Researcher: A tryptophan in a loop beside a helix marks this site on an unannotated protein from an Actinomycetes bacterium. The binder is a nanobody, numbered sequentially rather than by an antibody scheme.

The target, possibly one domain of the protein, is: MPEPAPAPLAPSDPHRLGQAVGQLGMFSKRAGRICFGIVGALLDGDEVVDVLVQGRFGGEDGVAVATDRRVLFVNDREWKPDVQSLPYVHGLVVKGWQNDRTASLIFEFEGRTTTIEQIGDRELAQRVAALVRTRVA

The starting binder is: QVQLQESGGGLVQAGGSLRLSCAGSGRNSSLTRVAWFRQAPGKEREFVSSILLIEGTTVYRDSVKGRFTIARDNAANAVYLQMNSLKPEDTAVYYCAALNLRTGKSYWGQGTQVTVSS

Predicted structure:
């Protein structure tokens, strides 16, 4: 099934990052605050965020952001955050696990893994996984 | 080429205020984050505060929250650190650093001395 065209970018929310952050629970909004700023500084000018999750990345508070071209990971380190960019390419695999409180997503490509854990917004984790699988198929 | 110059250091009594400036820190569009660090004699350099230049998001070391404010001065192409309610334990050389988040390349100033007497 073809995906609907994304809405045009709004001047007050140029990447739809604010809209995506708005879908997070209150704990995730608080824990991810610095990461949202880092993401904003790293997005390409016309890049559009579809959905993001907040969790633990690289042992720190972090986010995984599914955009129109990649999944972007950042964490909240005091000076130099960890940043990982996984473009949608064939061979990228996402696996997910959850319990009654949290979810985890594991991304595998060419023998390397990238993981975000303790995601409180489990439905958003499911949306990230579904979106990635659609775009890499 | 990025060249950072700190200014505004000096001697002040406990409870006083100083404003540090990092000239050149807002000038290069490839720089995405500016931070202040400090180092007291015999101690390791420690993070004080940072700001993302475009997004404006700030981070503070817990011991300075509520007393220090980092902000961008677009007119001067600089970042400043307003330090209020200074304590003797804030005595250190303060360094400005700038970072390109995409490349990981960082640039450092030479430091400015802050001395807080009791």
């Amino acid at each position: 099934m073809p995906e609907p065209a994304p809405a045009p970018l709004a001047p007050s929310d140029p990447h739809r990052l604010g809209q995506a952050v708005g879908q997070l629970g209150m704990f995730s909004k608080r824990a991810g605050r610095i990461c949202f700023g880092i993401v904003g500084a790293l997005l390409d000018g016309d890049e559009v965020v579809d959905v993001l999750v907040q969790g633990r990345f690289g042992g720190e508070d972090g986010v995984a952001v599914a955009t129109d071209r990649r999944v972007l990971f950042v964490n909240d380190r005091e000076w130099k955050p960890d940043v990982q960019s996984l473009p949608y390419v064939h061979g990228l695999v996402v696996k997910g696990w959850q319990n009654d409180r949290t979810a985890s997503l594991i991304f595998e490509f060419e023998g390397r893994t990238t993981t975000i854990e303790q995601i409180g917004d489990r439905e958003l984790a499911q949306r990230v996984a579904a979106l990635v699988r659609t775009r890499v198929a | 080429q990025v060249q950072l110059q700190e200014s505004g250091g000096g001697l002040v009594q406990a409870g006083g205020s100083l404003r540090l400036s990092c000239a050149g820190s807002g000038r290069n569009s490839s720089l995405t984050r500016v931070a202040w660090f400090r180092q007291a004699p015999g101690k390791e350099r420690e993070f004080v505060s940072s700001i993302l230049l475009i997004e404006g998001t700030t981070v503070y070391r817990d011991s300075v929250k509520g007393r220090f404010t980092i902000a961008r001065d677009n007119a001067a192409n600089a970042v400043y650190l307003q330090m209020n309610s200074l304590k003797p334990e804030d005595t250190a050389v303060y360094y400005c650093a700038a970072l390109n988040l995409r490349t990981g390349k960082s640039y450092w100033g030479q430091g400015t001395q802050v001395t807080v007497s009791s």

Modeller: Every structure and binding effect here is computed, not measured. At the start, binder Arg33, Ala35, Phe37, Ala97 and Leu99 surround that tryptophan, target Trp79. CDR2 lies along the target helix around Gly37, while CDR3 also reaches target Asp44 and Lys80.

Researcher: Could p.Ala97Val in CDR3 give the binder a tighter hold?

Modeller: No, a far looser hold is predicted. Ala97 sits against target Trp79, and with valine no reliable complex emerges. There may be little room for two more methyl groups.

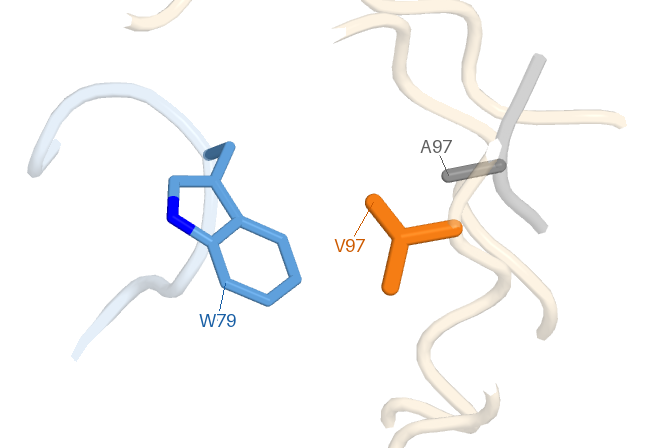
The p.Ala97Val swap beside target Trp79, with the old side chain gray, the new one orange and the target blue. In every panel, a dashed line is a polar contact in that particular model; only those that persist from model to model count as bonds in the text.

Researcher: Would p.Arg33Tyr in CDR1 be expected to raise or lower binding?

Modeller: Lower it, most likely. Binder Arg33 rests on target Trp79 and hydrogen-bonds to its backbone. Tyrosine touches target Trp79 and Pro81 but bonds to the Glu78 backbone instead. The original bond or the positive charge may matter more than an added ring.

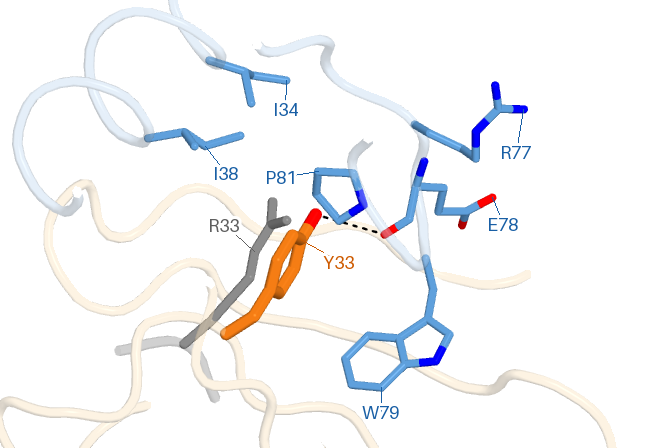
The p.Arg33Tyr swap with target Glu78, Trp79 and Pro81.

Researcher: Do p.Thr58Asp, p.Ala98Tyr and p.Leu99Gln together make a weaker binder?

Modeller: Yes, far weaker by prediction, with no dependable placement. Beforehand, binder Thr58 bonds through its backbone to target Arg33, Ala98 grazes target Trp79, and Leu99 covers target Trp79 and Lys80. No single swap can be blamed.

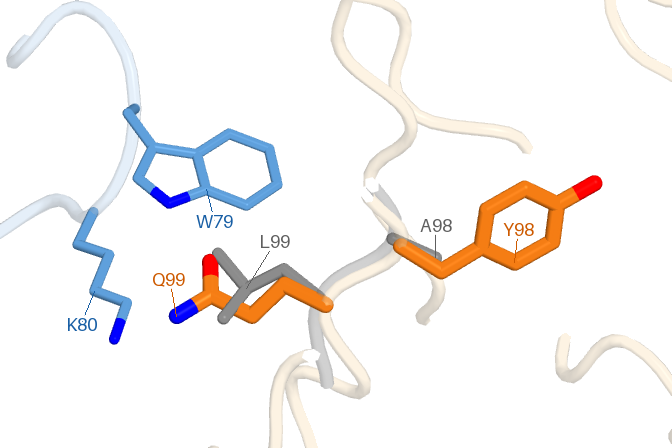
The p.Leu99Gln and p.Ala98Tyr swaps overlaid on the earlier pose, by target Trp79 and Lys80.

Researcher: Could p.Leu99Thr alone tighten the hold?

Modeller: No, the modelled hold is much looser, and the binder's position becomes uncertain. Threonine is shorter and more polar, so it probably cannot replace leucine's nonpolar cover over target Trp79 and Lys80. The starting design remains the current lead.

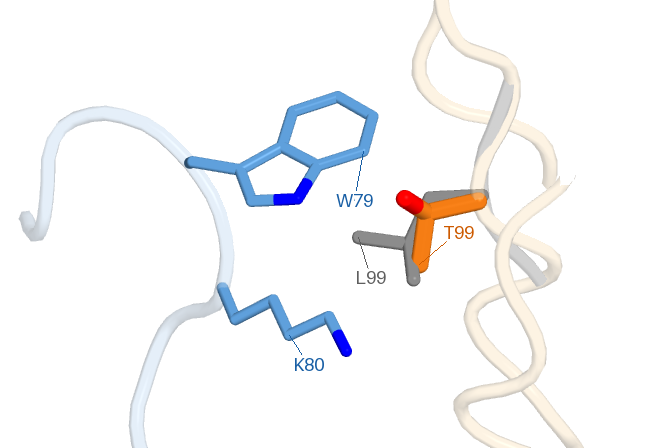
The p.Leu99Thr swap overlaid on the earlier pose, by target Trp79 and Lys80.

Researcher: Would p.Leu52Ile, p.Glu55Asn and p.Gly104Met together raise or lower binding?

Modeller: Raise it greatly, the predictions say, and this variant becomes the current lead. In CDR2, Ile52 retains contact with target Gly37 and Ile38, while Asn55 gives up target Gly40 and bonds to the Gly37 backbone. In CDR3, Met104 keeps the backbone bond to target Lys80 and adds contact with Pro81. Binder Ile54 and Thr57 also reach target Ala41 and Gly37, respectively. The fit seems closer on both helix and loop, though the credit belongs to the set.

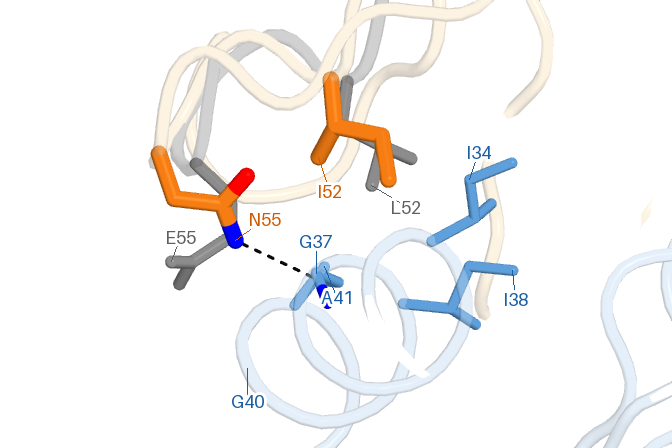
The p.Leu52Ile and p.Glu55Asn swaps with target Gly37, Ile38 and Gly40.

Researcher: Does p.Arg33Lys weaken the binder?

Modeller: No, it is predicted to be stronger, and the swap is kept. Lysine preserves arginine's contact and backbone bond with target Trp79 and adds a bond to the Glu78 backbone. Its compact charged tip may bridge those neighboring carbonyls better.

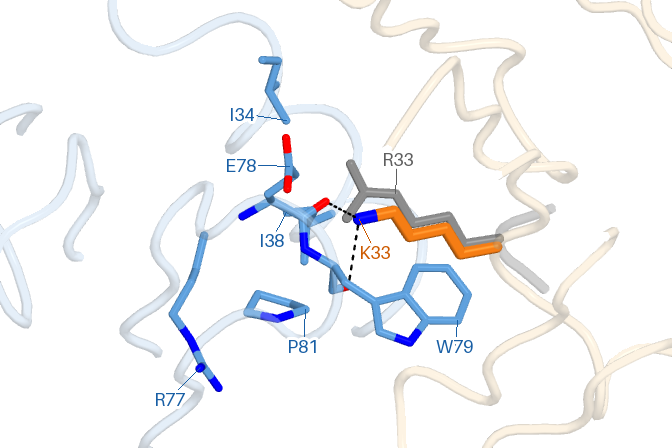
The p.Arg33Lys swap with target Glu78 and Trp79.

Researcher: Could p.Ile52Thr give a tighter hold?

Modeller: No, the computed hold is far looser. Isoleucine lies against target Gly37 and Ile38, whereas threonine only brushes Gly37 and Ala41. Binder Asn55 and Met104 also lose packing against target Gly37 and Lys80, respectively. A smaller, polar residue probably underfills this spot.

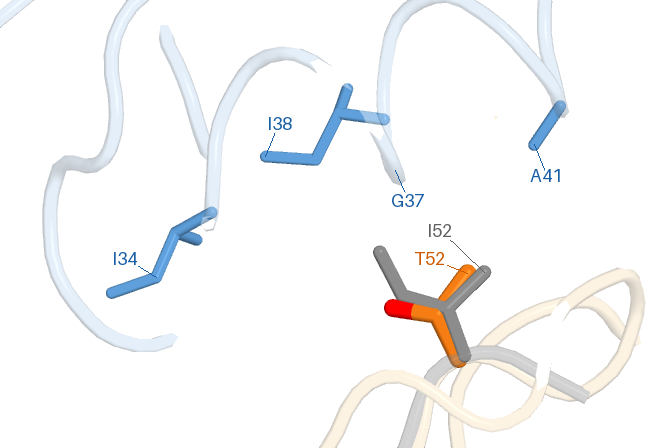
The p.Ile52Thr swap with target Gly37, Ile38 and Ala41.

Researcher: Relative to the current lead, would p.Thr32Gln raise or lower binding?

Modeller: Raise it, most likely, so it is carried forward. Thr32 in CDR1 has no consistent target contact, while the longer glutamine reaches target Ala41. That apparently outweighs binder Ile52 leaving target Ile38 and binder Arg102 losing its bond to the target's Leu43 backbone.

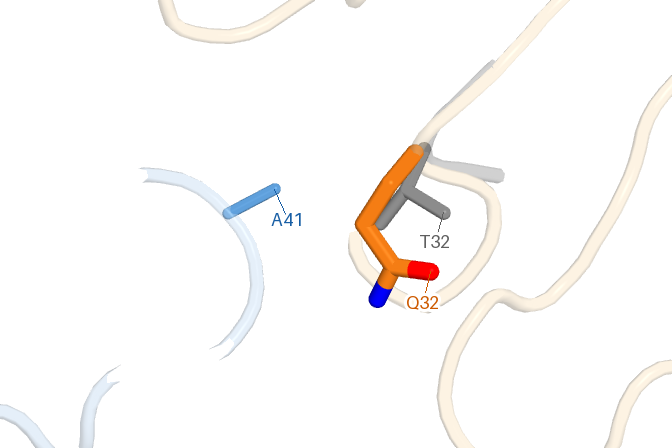
The p.Thr32Gln swap with target Ala41.

Researcher: Does p.Ala98Val make the binder weaker?

Modeller: Yes, weaker in the prediction. Either residue only skims target Trp79, so the effect looks indirect. Binder Ile52 regains target Ile38, but Gln32 loses target Ala41 and Met104 loses target Val83.

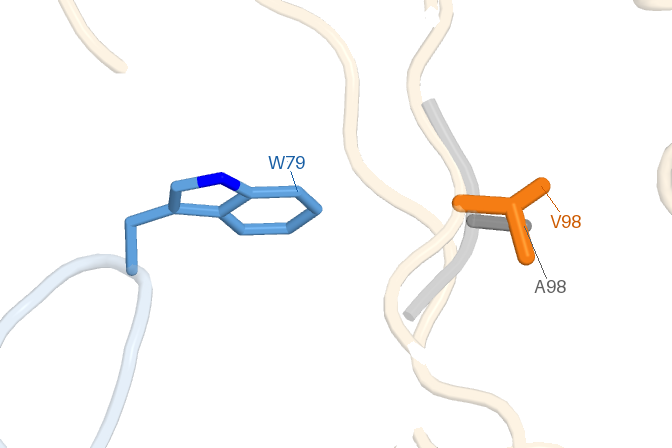
The p.Ala98Val swap with target Trp79.

Researcher: Could p.Ile52Leu, p.Thr57Tyr and p.Val59Ala, all in CDR2, tighten the hold?

Modeller: No, a much looser hold is expected. Leu52 spreads from target Gly37 to Ile34 and Ile38, Tyr57 trades target Gly37 for Arg33 and Ile34, and Ala59 lets go of target Ile34. Binder Asn55 loses target Gly37 altogether, and Ile54 shifts from target Ala41 to Gly40. Together the swaps may seat the loop less well.

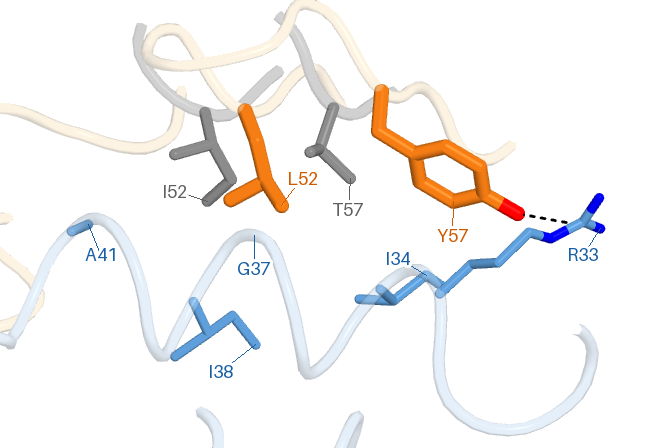
The p.Ile52Leu and p.Thr57Tyr swaps with target Arg33, Ile34, Gly37 and Ile38.

Researcher: Would p.Ile52Met alone raise or lower binding?

Modeller: Lower it sharply, by prediction. Methionine keeps target Gly37 and adds Ile38, and other helix contacts appear. Yet binder Asn55 again loses target Gly37, hydrogen bond included, and Ile54 loses target Ala41. Isoleucine's shape may matter for positioning its neighbors.

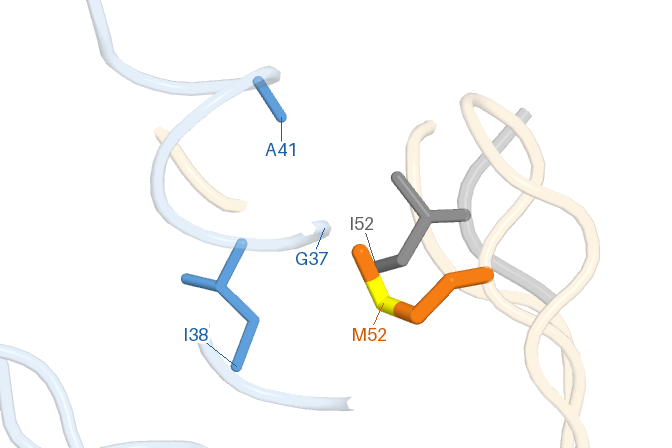
The p.Ile52Met swap with target Gly37, Ile38 and Ala41.

Researcher: Do p.Ala98Phe, p.Leu99Arg and p.Ser106Arg in CDR3 weaken the binder?

Modeller: Yes, it is modelled as far weaker, with no trustworthy arrangement. Binder Ala98 and Ser106 make only glancing contact beforehand, while Leu99 lies on target Trp79 and Lys80. Added bulk and positive charge near that lysine are plausible causes, but they cannot be separated.

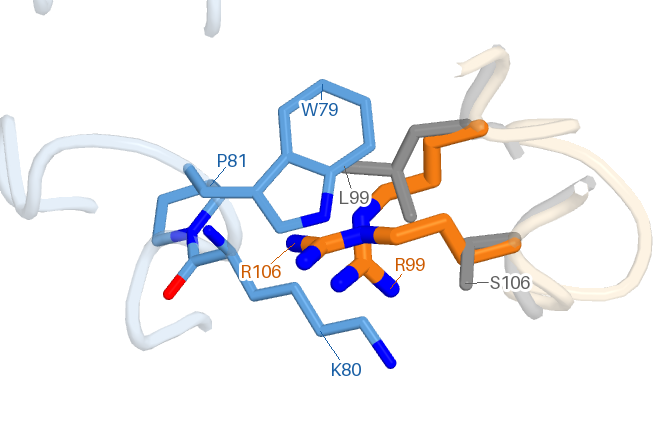
The p.Leu99Arg and p.Ser106Arg swaps overlaid on the earlier pose, by target Trp79, Lys80 and Pro81.

Researcher: Could p.Ile52Val, p.Asn55Gly and p.Arg102Pro give a tighter hold?

Modeller: No, the predicted hold is far looser, and the complex is too uncertain to read. In the current lead, Ile52 and Asn55 meet target Gly37, while Arg102 bonds to the target's Leu42 backbone and forms a salt bridge with Asp44. Proline can do neither, and the shorter CDR2 residues may compound the loss.

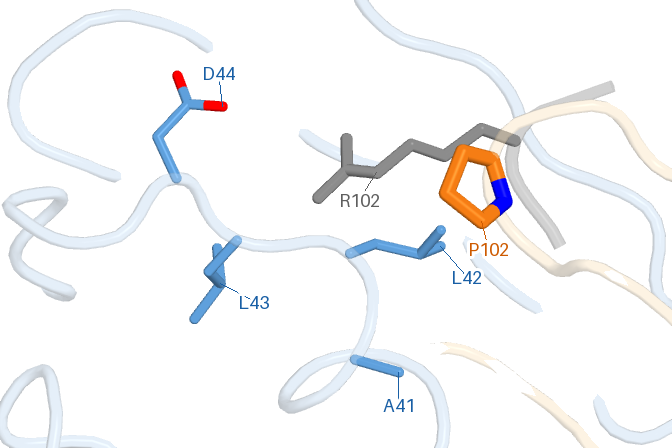
The p.Arg102Pro swap with target Leu42, Leu43 and Asp44.

Researcher: Would p.Ala97Thr, p.Arg102Ile and p.Ser106Glu raise or lower binding?

Modeller: Lower it, most likely. Glu106 gains a hydrogen bond to target Trp79 and a salt bridge with Lys80, but Ile102 loses arginine's bonds and scarcely reaches target Leu42. Binder Thr57 also leaves target Gly37, and the gains apparently fall short. Thr97 still meets target Trp79, so size alone may not explain the earlier valine result there.

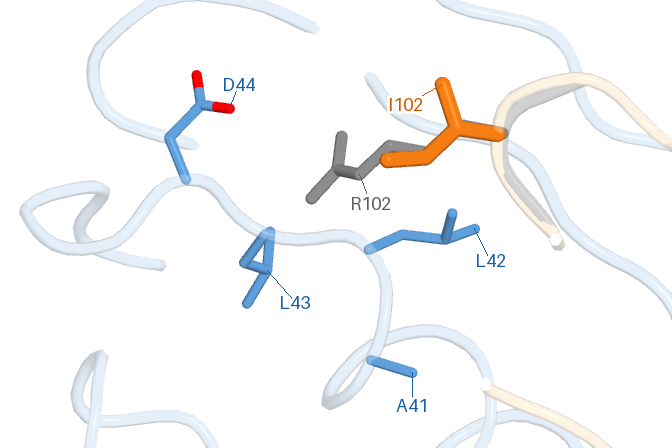
The p.Arg102Ile swap with target Leu42 and Asp44.

Researcher: Does p.Thr58Gln make a weaker binder?

Modeller: No, predicted binding is about unchanged, and the current lead keeps threonine. Both residues bond to target Arg33 through their own backbone, which probably explains the tolerance.

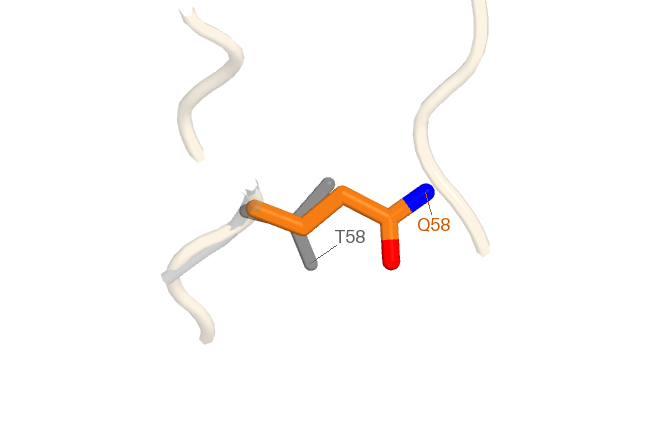
The p.Thr58Gln swap, with no target residue near enough to draw.

Researcher: Could p.Asn55Glu tighten the hold?

Modeller: No, the modelled hold is looser. Restoring glutamate gives contact with target Gly37 and Gly40 but removes the bond to the Gly37 backbone. Binder Ile54 and Thr57 lose helix contacts too. This isolates one of the earlier trio and suggests that a short, neutral amide, able to donate a hydrogen bond, suits this spot.

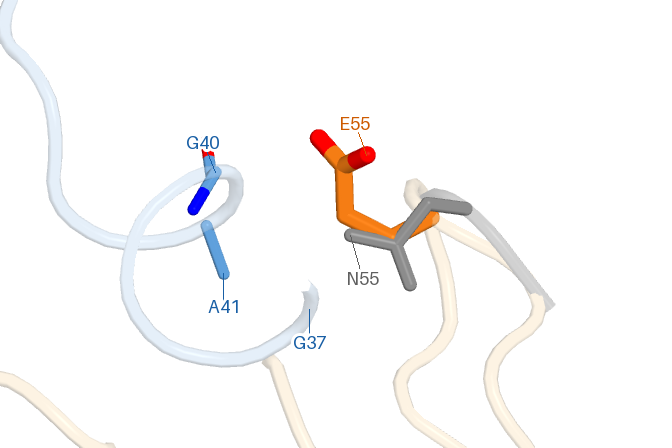
The p.Asn55Glu swap with target Gly37, Gly40 and Ala41.

Researcher: Would p.Val59Ser raise or lower binding?

Modeller: Neither; it is expected to leave binding much the same, so valine stays. Serine still lies against target Ile34, suggesting that this contact does not need a hydrophobic side chain.

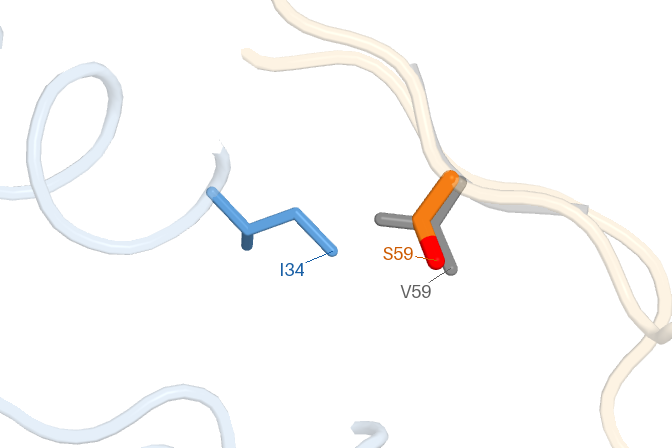
The p.Val59Ser swap with target Ile34.

Researcher: Does p.Leu101Phe in CDR3 weaken the binder?

Modeller: Yes, it is computed to be far weaker. Phenylalanine keeps leucine's contacts with target Leu42 and Pro81 and adds Ile38 and Ala41, while binder Ser106 gains target Trp79. However, binder Thr57 and Met104 lose packing against target Gly37 and Lys80, respectively. The ring may wedge its neighbors away, though the contacts hardly explain so large a drop.

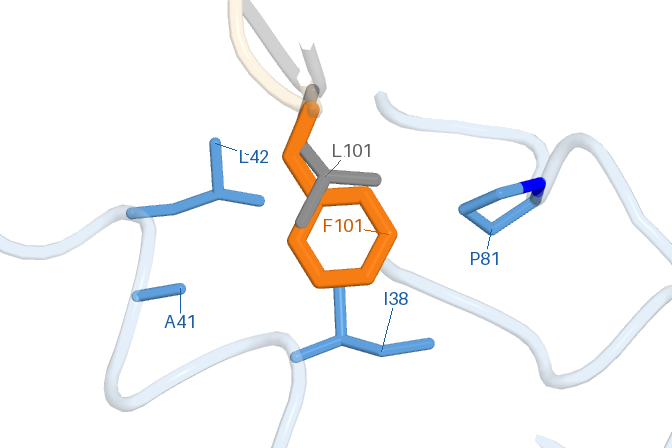
The p.Leu101Phe swap with target Ile38, Ala41, Leu42 and Pro81.

Researcher: Which design comes out best overall?

Modeller: The one carrying p.Thr32Gln, p.Arg33Lys, p.Leu52Ile, p.Glu55Asn and p.Gly104Met. It is predicted to bind far better than the start, with a confidently modelled interface.

Its sequence is: QVQLQESGGGLVQAGGSLRLSCAGSGRNSSLQKVAWFRQAPGKEREFVSSIILINGTTVYRDSVKGRFTIARDNAANAVYLQMNSLKPEDTAVYYCAALNLRTMKSYWGQGTQVTVSS

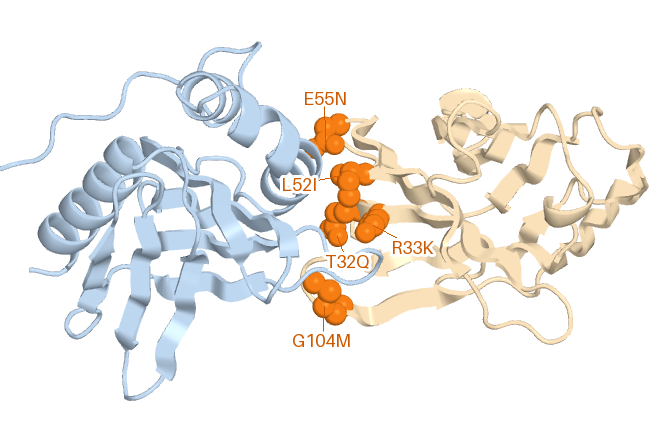
The whole final complex, with the target pale blue, the binder pale orange and side chains that differ from the start as orange spheres.

Researcher: What does this target want from a binder?

Modeller: The predictions favor a snug nonpolar pocket for target Trp79, built from binder Ala35, Phe37, Ala97 and Leu99, with Lys33 bonding to the target loop's backbone. Along the helix, they favor isoleucine at binder position 52, a short hydrogen-bond donor at 55 facing target Gly37, and glutamine at 32 reaching target Ala41. In CDR3, they favor leucine at 101. Arg102 pairing with target Asp44 and Met104 lying over target Lys80, Pro81 and Val83 also look useful, though neither is varied alone.

Binder positions 58 and 59 tolerate glutamine and serine, respectively. The predictions argue against valine at 97 or 98, polar residues at 99, aromatic rings at 33 or 101, threonine or methionine at 52, and glutamate at 55. Extra contacts seem to help little when they unseat CDR2 from the helix.